Scientist: The target is ferredoxin: MKIIHSVEKCIGCGLCASICPDFWEMEDNDNKAHLKGQKSETEEEKEIIEESCAKEAAESCPVQAIEIL

The starting binder is this nanobody: QVQLVEYGGGSVQAGGYLRLSCVASGSDSSFIYMGWYRQAPGKERELVASILNNGRKNYADSVKGRFTISRDNAKNTVYLQMNSLKPEDTAVYYCAAAPEDSRGRLYWGQGTQVTVSS

Modelled complex:
């Protein structure tokens, strides 16, 4: 399964990084959340085996920037 | 034009309580996100609690069971009830909010100092 994160939609609230620090981190340059190790301005993807905390992060995102496919 | 003003900060002894409020103005639309953040000296700002316009709440692990977030949509006001305060809760507390048409932007208040003495 795959996480899709729209960095363009992100408002920088930090909620996903608080709920799921295994996958998300806040970036100081743009004040937005990114999948760890990524710095895209538009969209990021990560292959995962299990949803883990990513489901809660996606459900909690106020702008629905996170999908799990 | 969005303005956020925090109220309710101050000094209290450990084990005490404080209630913060934040009044948001300057938007024609409702706020999809309202939250409280804090920053202690020498530390990074951290999310404390958040609440969505649909009532969904989230808390940092360090405050779960002690802090309660709530909002009054008619007044565009968010509250943080802080119980069982500890010296480690000492920080500047910031309100943040995003309107429904935020274009990927949070607005921030100027902050209010909370000091918890042992």
């Amino acid at each position: 399964m795959k996480i899709i994160h729209s960095v363009e939609k992100c408002i920088g609230c930090g909620l996903c990084a608080s709920i799921c620090p295994d996958f998300w981190e806040m970036e100081d340059n743009d004040n937005k959340a990114h999948l760890k190790g990524q710095k895209s301005e538009t969209e990021e993807e990560k292959e995962i085996i299990e949803e883990s905390c990513a489901k809660e992060a996606a459900e909690s995102c106020p702008v629905q920037a996170i999908e799990i496919l | 034009q969005v303005q956020l003003v925090e109220y309710g900060g101050g000094s209290v002894q450990a084990g005490g309580y404080l209630r913060l409020s934040c009044v948001a103005s300057g938007s024609d639309s409702s706020f999809i996100y309202m939250g409280w953040y804090r920053q202690a000296p020498g530390k990074e700002r951290e999310l404390v609690a958040s609440i969505l316009n649909n009532g969904r709440k989230n808390y940092a692990d360090s405050v779960k069971g002690r802090f309660t977030i709530s909002r009054d949509n008619a007044k565009n006001t968010v509250y943080l009830q802080m119980n069982s305060l500890k010296p480690e809760d000492t920080a500047v507390y910031y309100c943040a909010a995003a309107p429904e048409d935020s274009r990927g932007r949070l607005y921030w208040g100027q902050g209010t100092q909370v000091t918890v003495s042992s």

Every structure and binding outcome here is a computational prediction, not a measurement.

With each chain numbered sequentially, the first candidate is Leu52→Tyr + Asn58→Met + Arg105→Asp. In the binder's CDR2 loop, Leu52 rests on target Pro62 and Asn58 on target Leu15 and Ile19; in CDR3, Arg105 grazes target Ile11. Does it gain or lose affinity?

Colleague: It loses predicted affinity, so the starting design stays. No reliable bound pose emerges, leaving no contacts to show which edit is responsible.

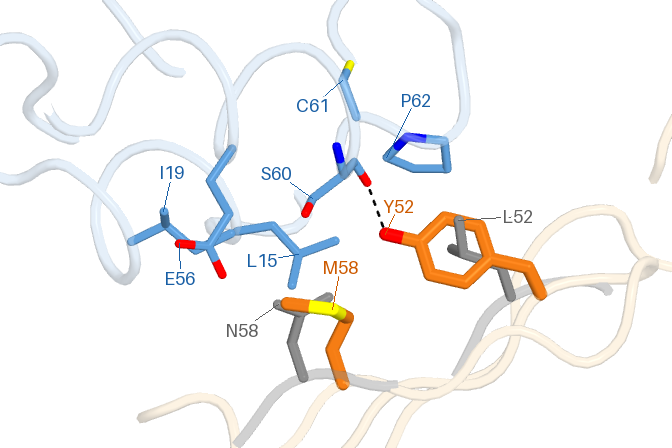
Leu52→Tyr + Asn58→Met near target Leu15, Ile19 and Pro62, with old side chains gray, new ones orange and target residues blue. Only one of the repeated predictions is pictured each time, with dashes for its possible hydrogen bonds; some don't hold up in repeat predictions, and the text doesn't count them.

Scientist: Next is Ser50→Asn + Asn58→Asp, both in CDR2. Ser50 brushes target Leu15, while Asn58 lies against Leu15 and Ile19. How would you describe the impact on binding?

Colleague: Negative, by prediction, and neither edit is kept. The pose is uncertain, but a charged aspartate probably sits poorly against those hydrophobic helix residues.

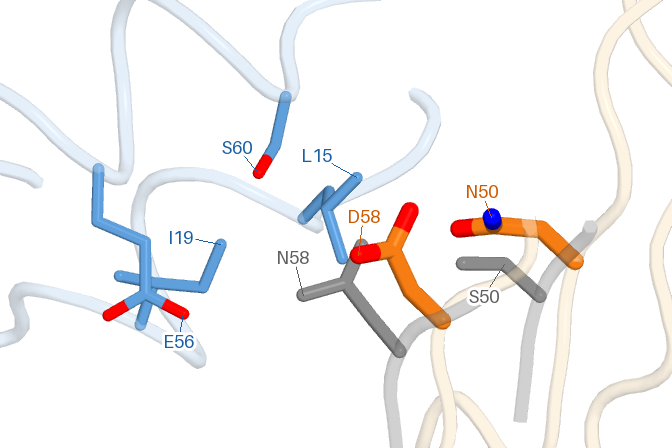
Ser50→Asn + Asn58→Asp near target Leu15 and Ile19.

Scientist: Consider Ile32→Trp + Leu52→Pro. Ile32 in CDR1 just reaches target Pro62, which binder Leu52 leans on. Is this candidate going to bind worse?

Colleague: Yes, worse in the prediction, so the starting design stands. There is no dependable pose to inspect, though proline could remove leucine's contact and distort CDR2.

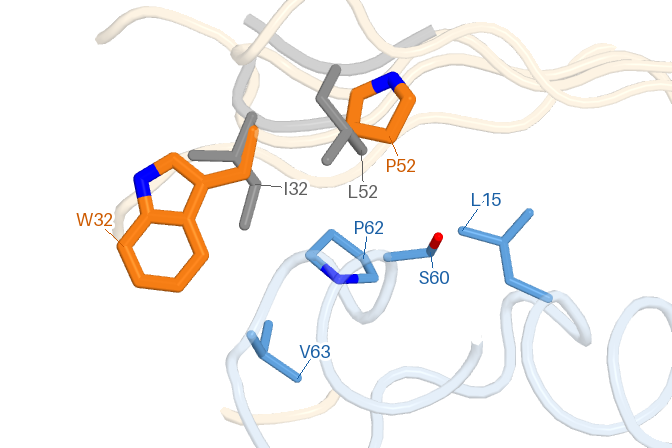
Ile32→Trp + Leu52→Pro near target Pro62 and Val63.

Scientist: Now Asn53→Ser + Asn58→Tyr in CDR2. Asn53 has no consistent target contact, and Asn58 meets target Leu15 and Ile19. Is binding up, down or flat?

Colleague: Up, by a large predicted margin, making this the best design so far. Tyr58 covers target Leu15 and Ile19 and adds Ser18, while Ser53 still has no steady partner. The aromatic ring probably suits this largely hydrophobic helix face better than a small amide, although the edits aren't tested separately.

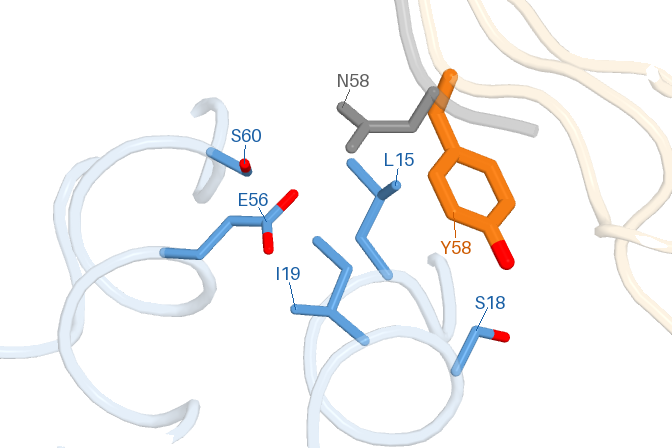
Asn58→Tyr beside target Leu15, Ser18 and Ile19.

Scientist: On that design, take Ile32→Tyr + Tyr33→Val in CDR1. Ile32 skims target Pro62 and Val63; Tyr33 sits against target Ile11, Cys13 and Pro62. Is affinity gained or lost?

Colleague: Much predicted affinity is lost, and both edits are dropped. The binder can't be placed with confidence. Valine may be too short to span the patch that the ring covers.

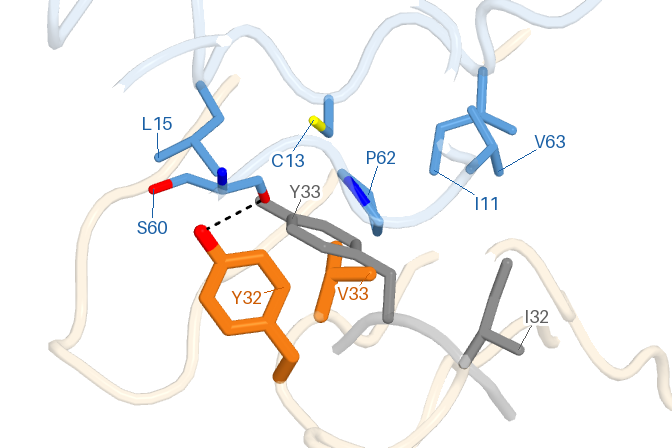
Ile32→Tyr + Tyr33→Val near target Ile11, Cys13, Pro62 and Val63.

Scientist: What is the impact of Tyr58→Ser + Gly104→Asn + Arg105→Phe? Tyr58 covers target Leu15, Ser18 and Ile19. In CDR3, Gly104 lightly touches target Glu8 through Ile11 and Lys32, and Arg105 grazes Ile11.

Colleague: Strongly negative, as modelled, so none is carried forward. No convincing pose appears. Giving up the ring on the helix is a plausible cause, though the CDR3 edits may contribute.

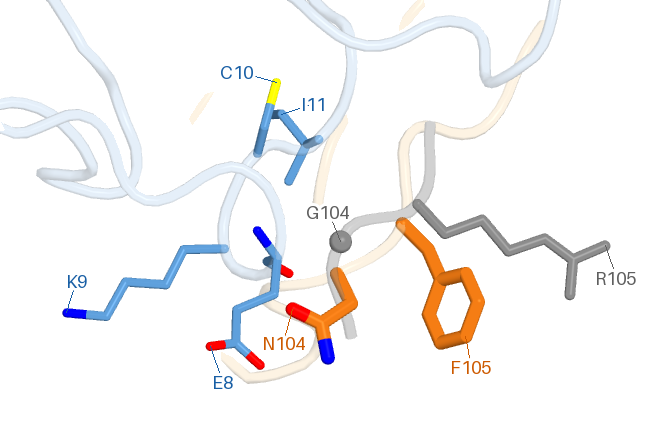
Gly104→Asn + Arg105→Phe beside target Glu8, Lys9, Cys10 and Ile11.

Scientist: Then Tyr33→Gln + Ser102→Thr. Tyr33 contacts target Ile11, Cys13 and Pro62, and Ser102 in CDR3 just reaches Ile11. Will it bind worse?

Colleague: Yes, it is predicted to bind far worse, and is set aside. Gln33 keeps only target Pro62, Thr102 merely brushes target Ile11 and Val63, and binder Leu106 comes off Ile11. A flexible, polar glutamine seems a poor substitute for a broad ring on this nonpolar patch.

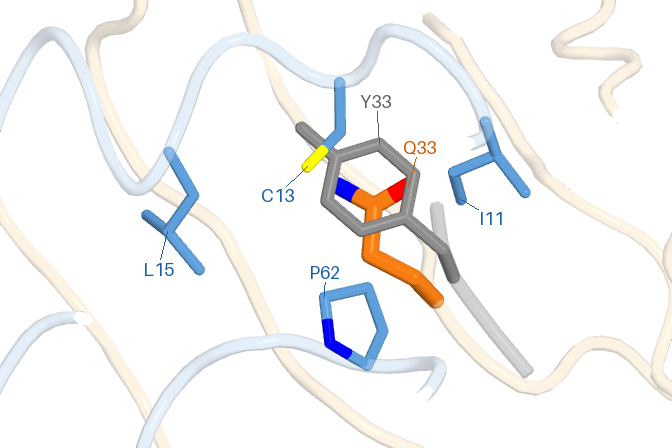
Tyr33→Gln near target Ile11, Cys13, Leu15 and Pro62.

Scientist: Ser102→Asp + Arg105→Tyr changes two CDR3 residues that both skim target Ile11. Up, down or flat?

Colleague: Down, in the prediction, so the best design so far is unchanged. Asp102 has no lasting contact, and Tyr105 still only grazes target Ile11. Binder Ile32 settles onto target Pro62, but binder Leu106 loses its packing against Ile11, which may outweigh that gain.

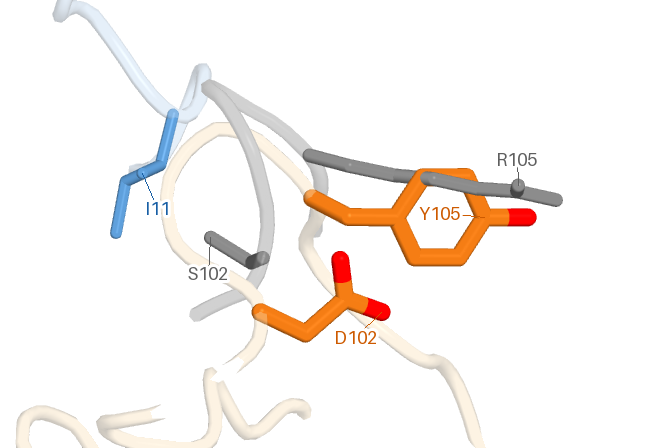
Ser102→Asp + Arg105→Tyr near target Ile11.

Scientist: Take Arg56→Ser + Tyr58→Arg in CDR2. Arg56 hydrogen-bonds to target Ser60, and Tyr58 lies across target Leu15, Ser18 and Ile19. Does the candidate gain or lose affinity?

Colleague: It loses a great deal of computed affinity and is discarded. Without a trustworthy pose I can only infer why: serine may not reach target Ser60, and arginine brings charge to a hydrophobic surface.

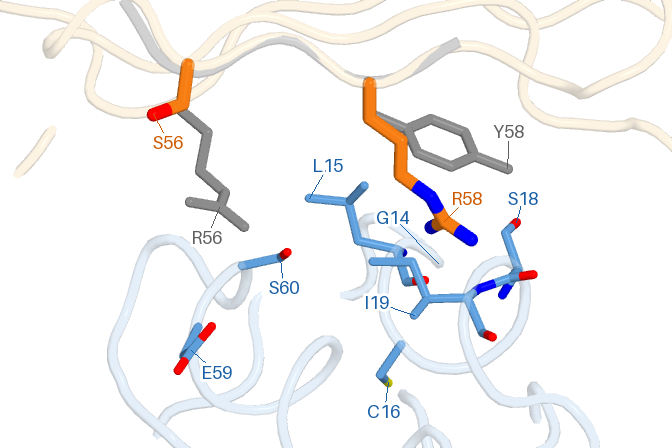
Arg56→Ser + Tyr58→Arg laid onto the earlier design's pose, near target Leu15, Ile19, Glu59 and Ser60.

Scientist: Next comes Ser30→Ile + Arg103→Glu + Arg105→Met. Ser30 in CDR1 and Arg103 in CDR3 have no steady target contacts, and Arg105 brushes target Ile11. How would you describe the impact?

Colleague: Positive, by prediction, and all three edits join the best design so far. Ile30 and Glu103 still lack steady partners, and Met105 only brushes target Ile11, so the contacts don't explain the gain.

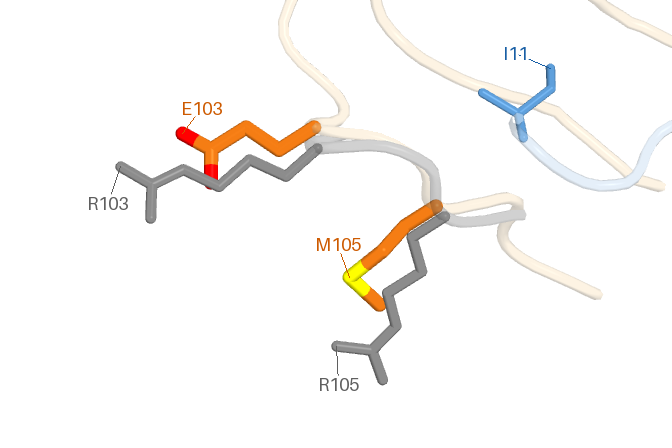
Arg103→Glu + Arg105→Met near target Ile11.

Scientist: From there, consider Arg56→Val + Tyr58→Gly + Leu106→Ile. Arg56 lies along target Glu59 and Ser60, hydrogen-bonding to the latter. Tyr58 covers target Leu15, Ser18 and Ile19, and Leu106 in CDR3 meets target Ile11. Is binding going to be worse?

Colleague: Yes, far worse as modelled, so the edits are dropped. No reliable pose forms. Glycine has no side chain and valine cannot make arginine's hydrogen bond, so CDR2 probably loses much of its hold.

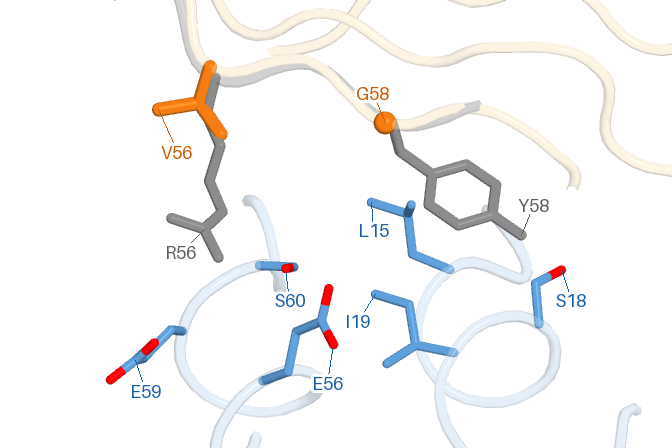
Arg56→Val + Tyr58→Gly laid onto the earlier design's pose, near target Leu15, Ile19, Glu59 and Ser60.

Scientist: Now Tyr33→Phe + Ala98→Phe. Tyr33 currently contacts target Ile11, Cys13, Leu15 and Pro62, while Ala98 in CDR3 hardly reaches Ile11. Up, down or flat?

Colleague: Predicted binding goes up, and this becomes the best design so far. Phe33 keeps target Cys13, Leu15 and Pro62, while Phe98 takes over Ile11. Binder Met105 also settles against target Ile11, Asn31 and Lys32. The two rings may cover the hydrophobic patch more fully together, but neither edit can be credited alone.

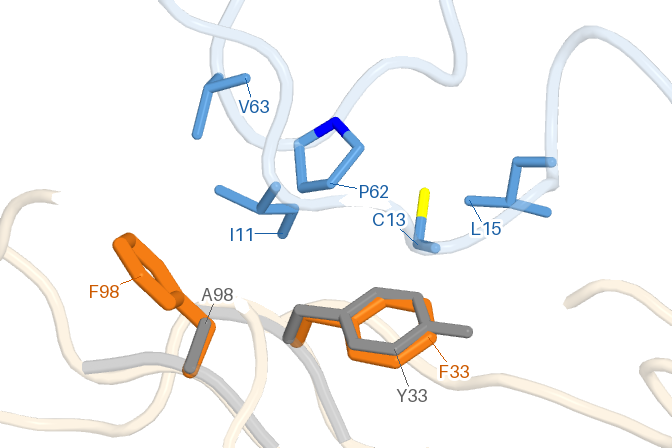
Tyr33→Phe + Ala98→Phe near target Ile11, Cys13, Leu15 and Pro62.

Scientist: On that design comes Ser50→Tyr + Phe98→Arg. Ser50 grazes target Leu15, and Phe98 presses on target Ile11. Is affinity gained or lost?

Colleague: Lost, by a wide predicted margin, so neither edit stays. The pose is unresolved. Arginine's charge probably suits target Ile11 poorly, and tyrosine may be too bulky for serine's place.

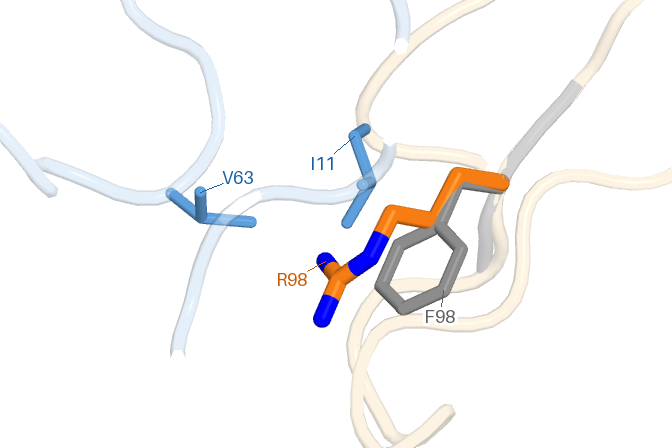
Phe98→Arg laid onto the earlier design's pose, near target Ile11 and Val63.

Scientist: What about Ser50→Gly + Leu106→Pro? Ser50 skims target Leu15. Leu106 now lies along target Ile11, Gly12 and Cys13, with a backbone-to-backbone hydrogen bond to Ile11. What is the impact?

Colleague: Strongly negative in the prediction, and the candidate is dropped. Neither new residue holds a steady contact, and the pose shifts. Binder Arg56, Tyr58 and Phe98 find new contacts, but Arg56 loses its salt bridge to target Glu59, and binder Met105 leaves Ile11. Proline has no backbone NH to donate and restricts the loop, which may break the pairing with the target.

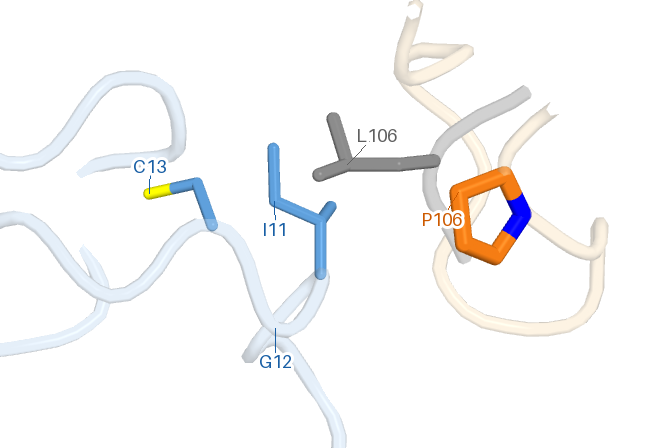
Leu106→Pro beside target Ile11, Gly12 and Cys13.

Scientist: Take Phe33→Tyr + Arg56→Lys + Leu106→Trp. Phe33 touches target Cys13, Leu15 and Pro62; Arg56 makes a salt bridge to target Glu59 and a hydrogen bond to Ser60; Leu106 lines target Ile11 through Cys13. Will it bind worse?

Colleague: Yes, far worse by prediction, so none is kept. Tyr33 loses target Pro62, and Lys56 only rests against target Ser60. Trp106 hydrogen-bonds to the target's Ile11 backbone and touches Ile11 and Cys13, but not Gly12. Binder Met105 and framework Tyr37 also lose packing. Tryptophan may crowd its neighbors, and lysine's charge alone may not replace arginine's reach.

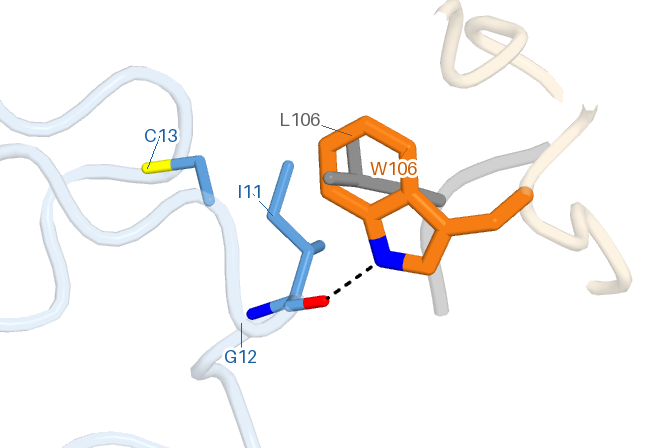
Leu106→Trp beside target Ile11, Gly12 and Cys13.

Scientist: Then Ile32→Leu + Phe98→Met + Leu106→Val. Ile32 brushes target Pro62 and Val63, Phe98 meets target Ile11, and Leu106 holds target Ile11 through Cys13. Up, down or flat?

Colleague: Sharply down, as computed, and the best design so far stands. No dependable pose emerges. All three replacements are hydrophobic, which suggests that shape matters as well as greasiness.

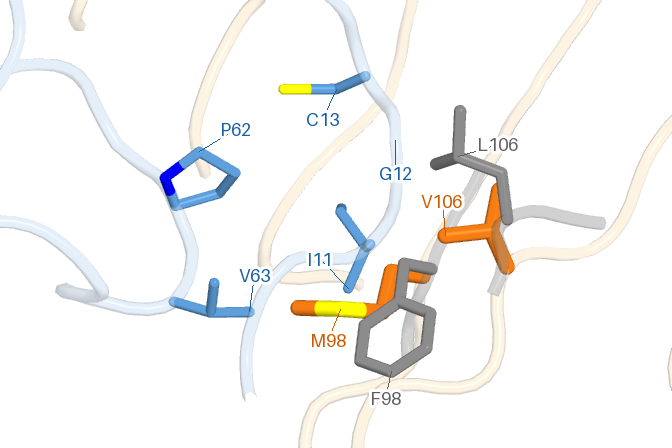
Phe98→Met + Leu106→Val near target Ile11, Gly12 and Cys13.

Scientist: Consider Tyr58→Asn + Met105→Arg. Tyr58 covers target Leu15, Ser18 and Ile19, and Met105 lies against target Ile11, Asn31 and Lys32. Does it gain or lose affinity?

Colleague: It loses predicted affinity and isn't kept. Asn58 retains target Leu15 and hydrogen-bonds to Ser18, but gives up Ile19. Arg105 keeps target Ile11 and Lys32 and hydrogen-bonds to the Asp30 backbone, yet brings its positive charge close to Lys32. Binder Glu44 likewise nears target Asp28. Lost packing and charge repulsion may outweigh the new hydrogen bonds.

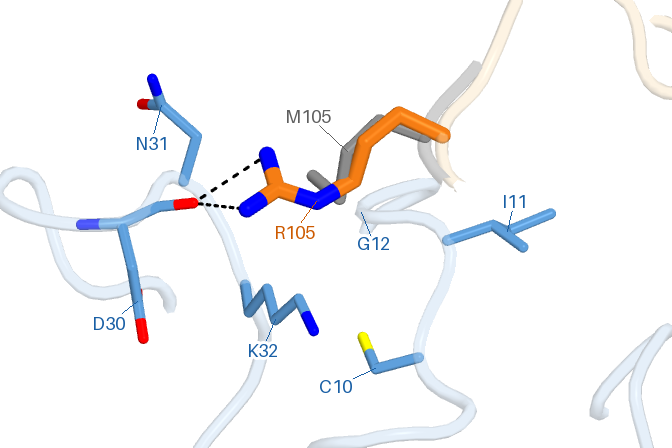
Met105→Arg near target Ile11, Asp30, Asn31 and Lys32.

Scientist: Now Ser50→Phe + Met105→Leu. Ser50 just reaches target Leu15, while Met105 spans target Ile11, Asn31 and Lys32. How would you describe the impact?

Colleague: Strongly negative, as modelled, so both edits go. Phe50 presses on target Leu15, but binder Phe33 trades Leu15 for Ile11, and binder Arg56 loses its salt bridge. Leu105 keeps only target Asn31 and Lys32. The added ring may displace existing contacts more than it adds to them.

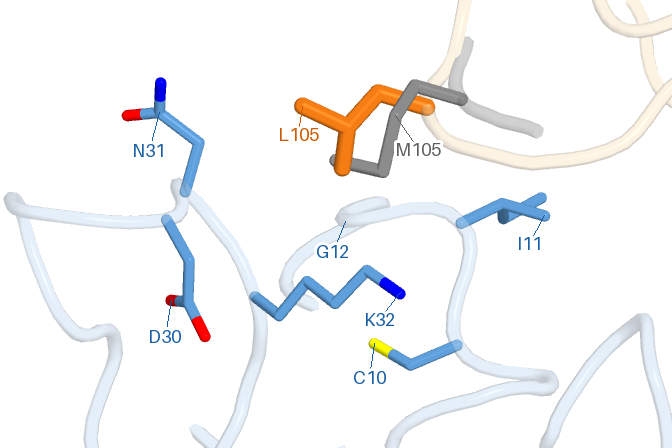
Met105→Leu near target Ile11, Asn31 and Lys32.

Scientist: Take Phe33→Tyr + Phe98→Val. Phe33 sits on target Cys13, Leu15 and Pro62, and Phe98 on target Ile11. Is this going to bind worse?

Colleague: Yes, much worse in the prediction, so it is dropped. Tyr33 swaps target Leu15 for Ile11, which Val98 only grazes, and binder Arg56 loses its salt bridge to target Glu59. Valine is probably too short to replace the ring, though its effect isn't separated from tyrosine's.

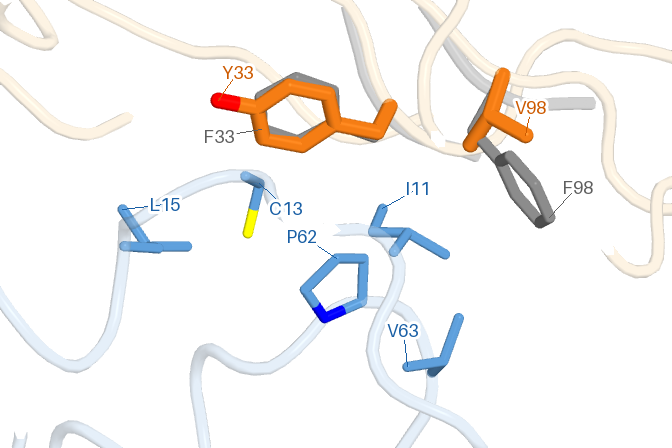
Phe33→Tyr + Phe98→Val near target Ile11, Cys13, Leu15 and Pro62.

Scientist: Which design is best overall?

Colleague: The one carrying Ser30→Ile + Tyr33→Phe + Asn53→Ser + Asn58→Tyr + Ala98→Phe + Arg103→Glu + Arg105→Met. It is predicted to bind far better than the start, with a confidently modelled interface. Its sequence is: QVQLVEYGGGSVQAGGYLRLSCVASGSDSIFIFMGWYRQAPGKERELVASILSNGRKYYADSVKGRFTISRDNAKNTVYLQMNSLKPEDTAVYYCAAFPEDSEGMLYWGQGTQVTVSS

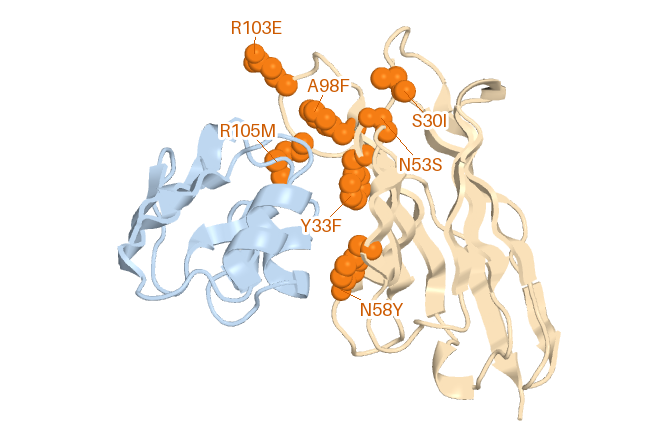
The whole final complex, with the target pale blue, the binder pale orange and side chains that differ from the start as orange spheres.

Scientist: What does this target want from a binder?

Colleague: The predictions favor closely fitted hydrophobic cover. That means aromatic rings at three binder positions: Phe33 on target Cys13, Leu15 and Pro62; Tyr58 on target Leu15, Ser18 and Ile19; and Phe98 on target Ile11. In CDR3, a flexible, uncharged Met105 spans target Ile11, Asn31 and Lys32, while Leu106 fits along target Ile11 through Cys13 and pairs with the backbone.

Around these, binder Tyr37 hydrogen-bonds to the target's Cys13 backbone, and binder Leu47 and Leu52 rest on target Leu15 and Pro62 respectively. The long, positive Arg56 ties CDR2 to target Glu59 and Ser60.

Because the edits come in groups, the cautions are inferences. The predictions disfavor replacing those rings with small, polar or charged side chains, adding bulk at binder position 50, shortening Arg56, putting positive charge beside target Lys32, and reshaping Leu106, even with another hydrophobic residue.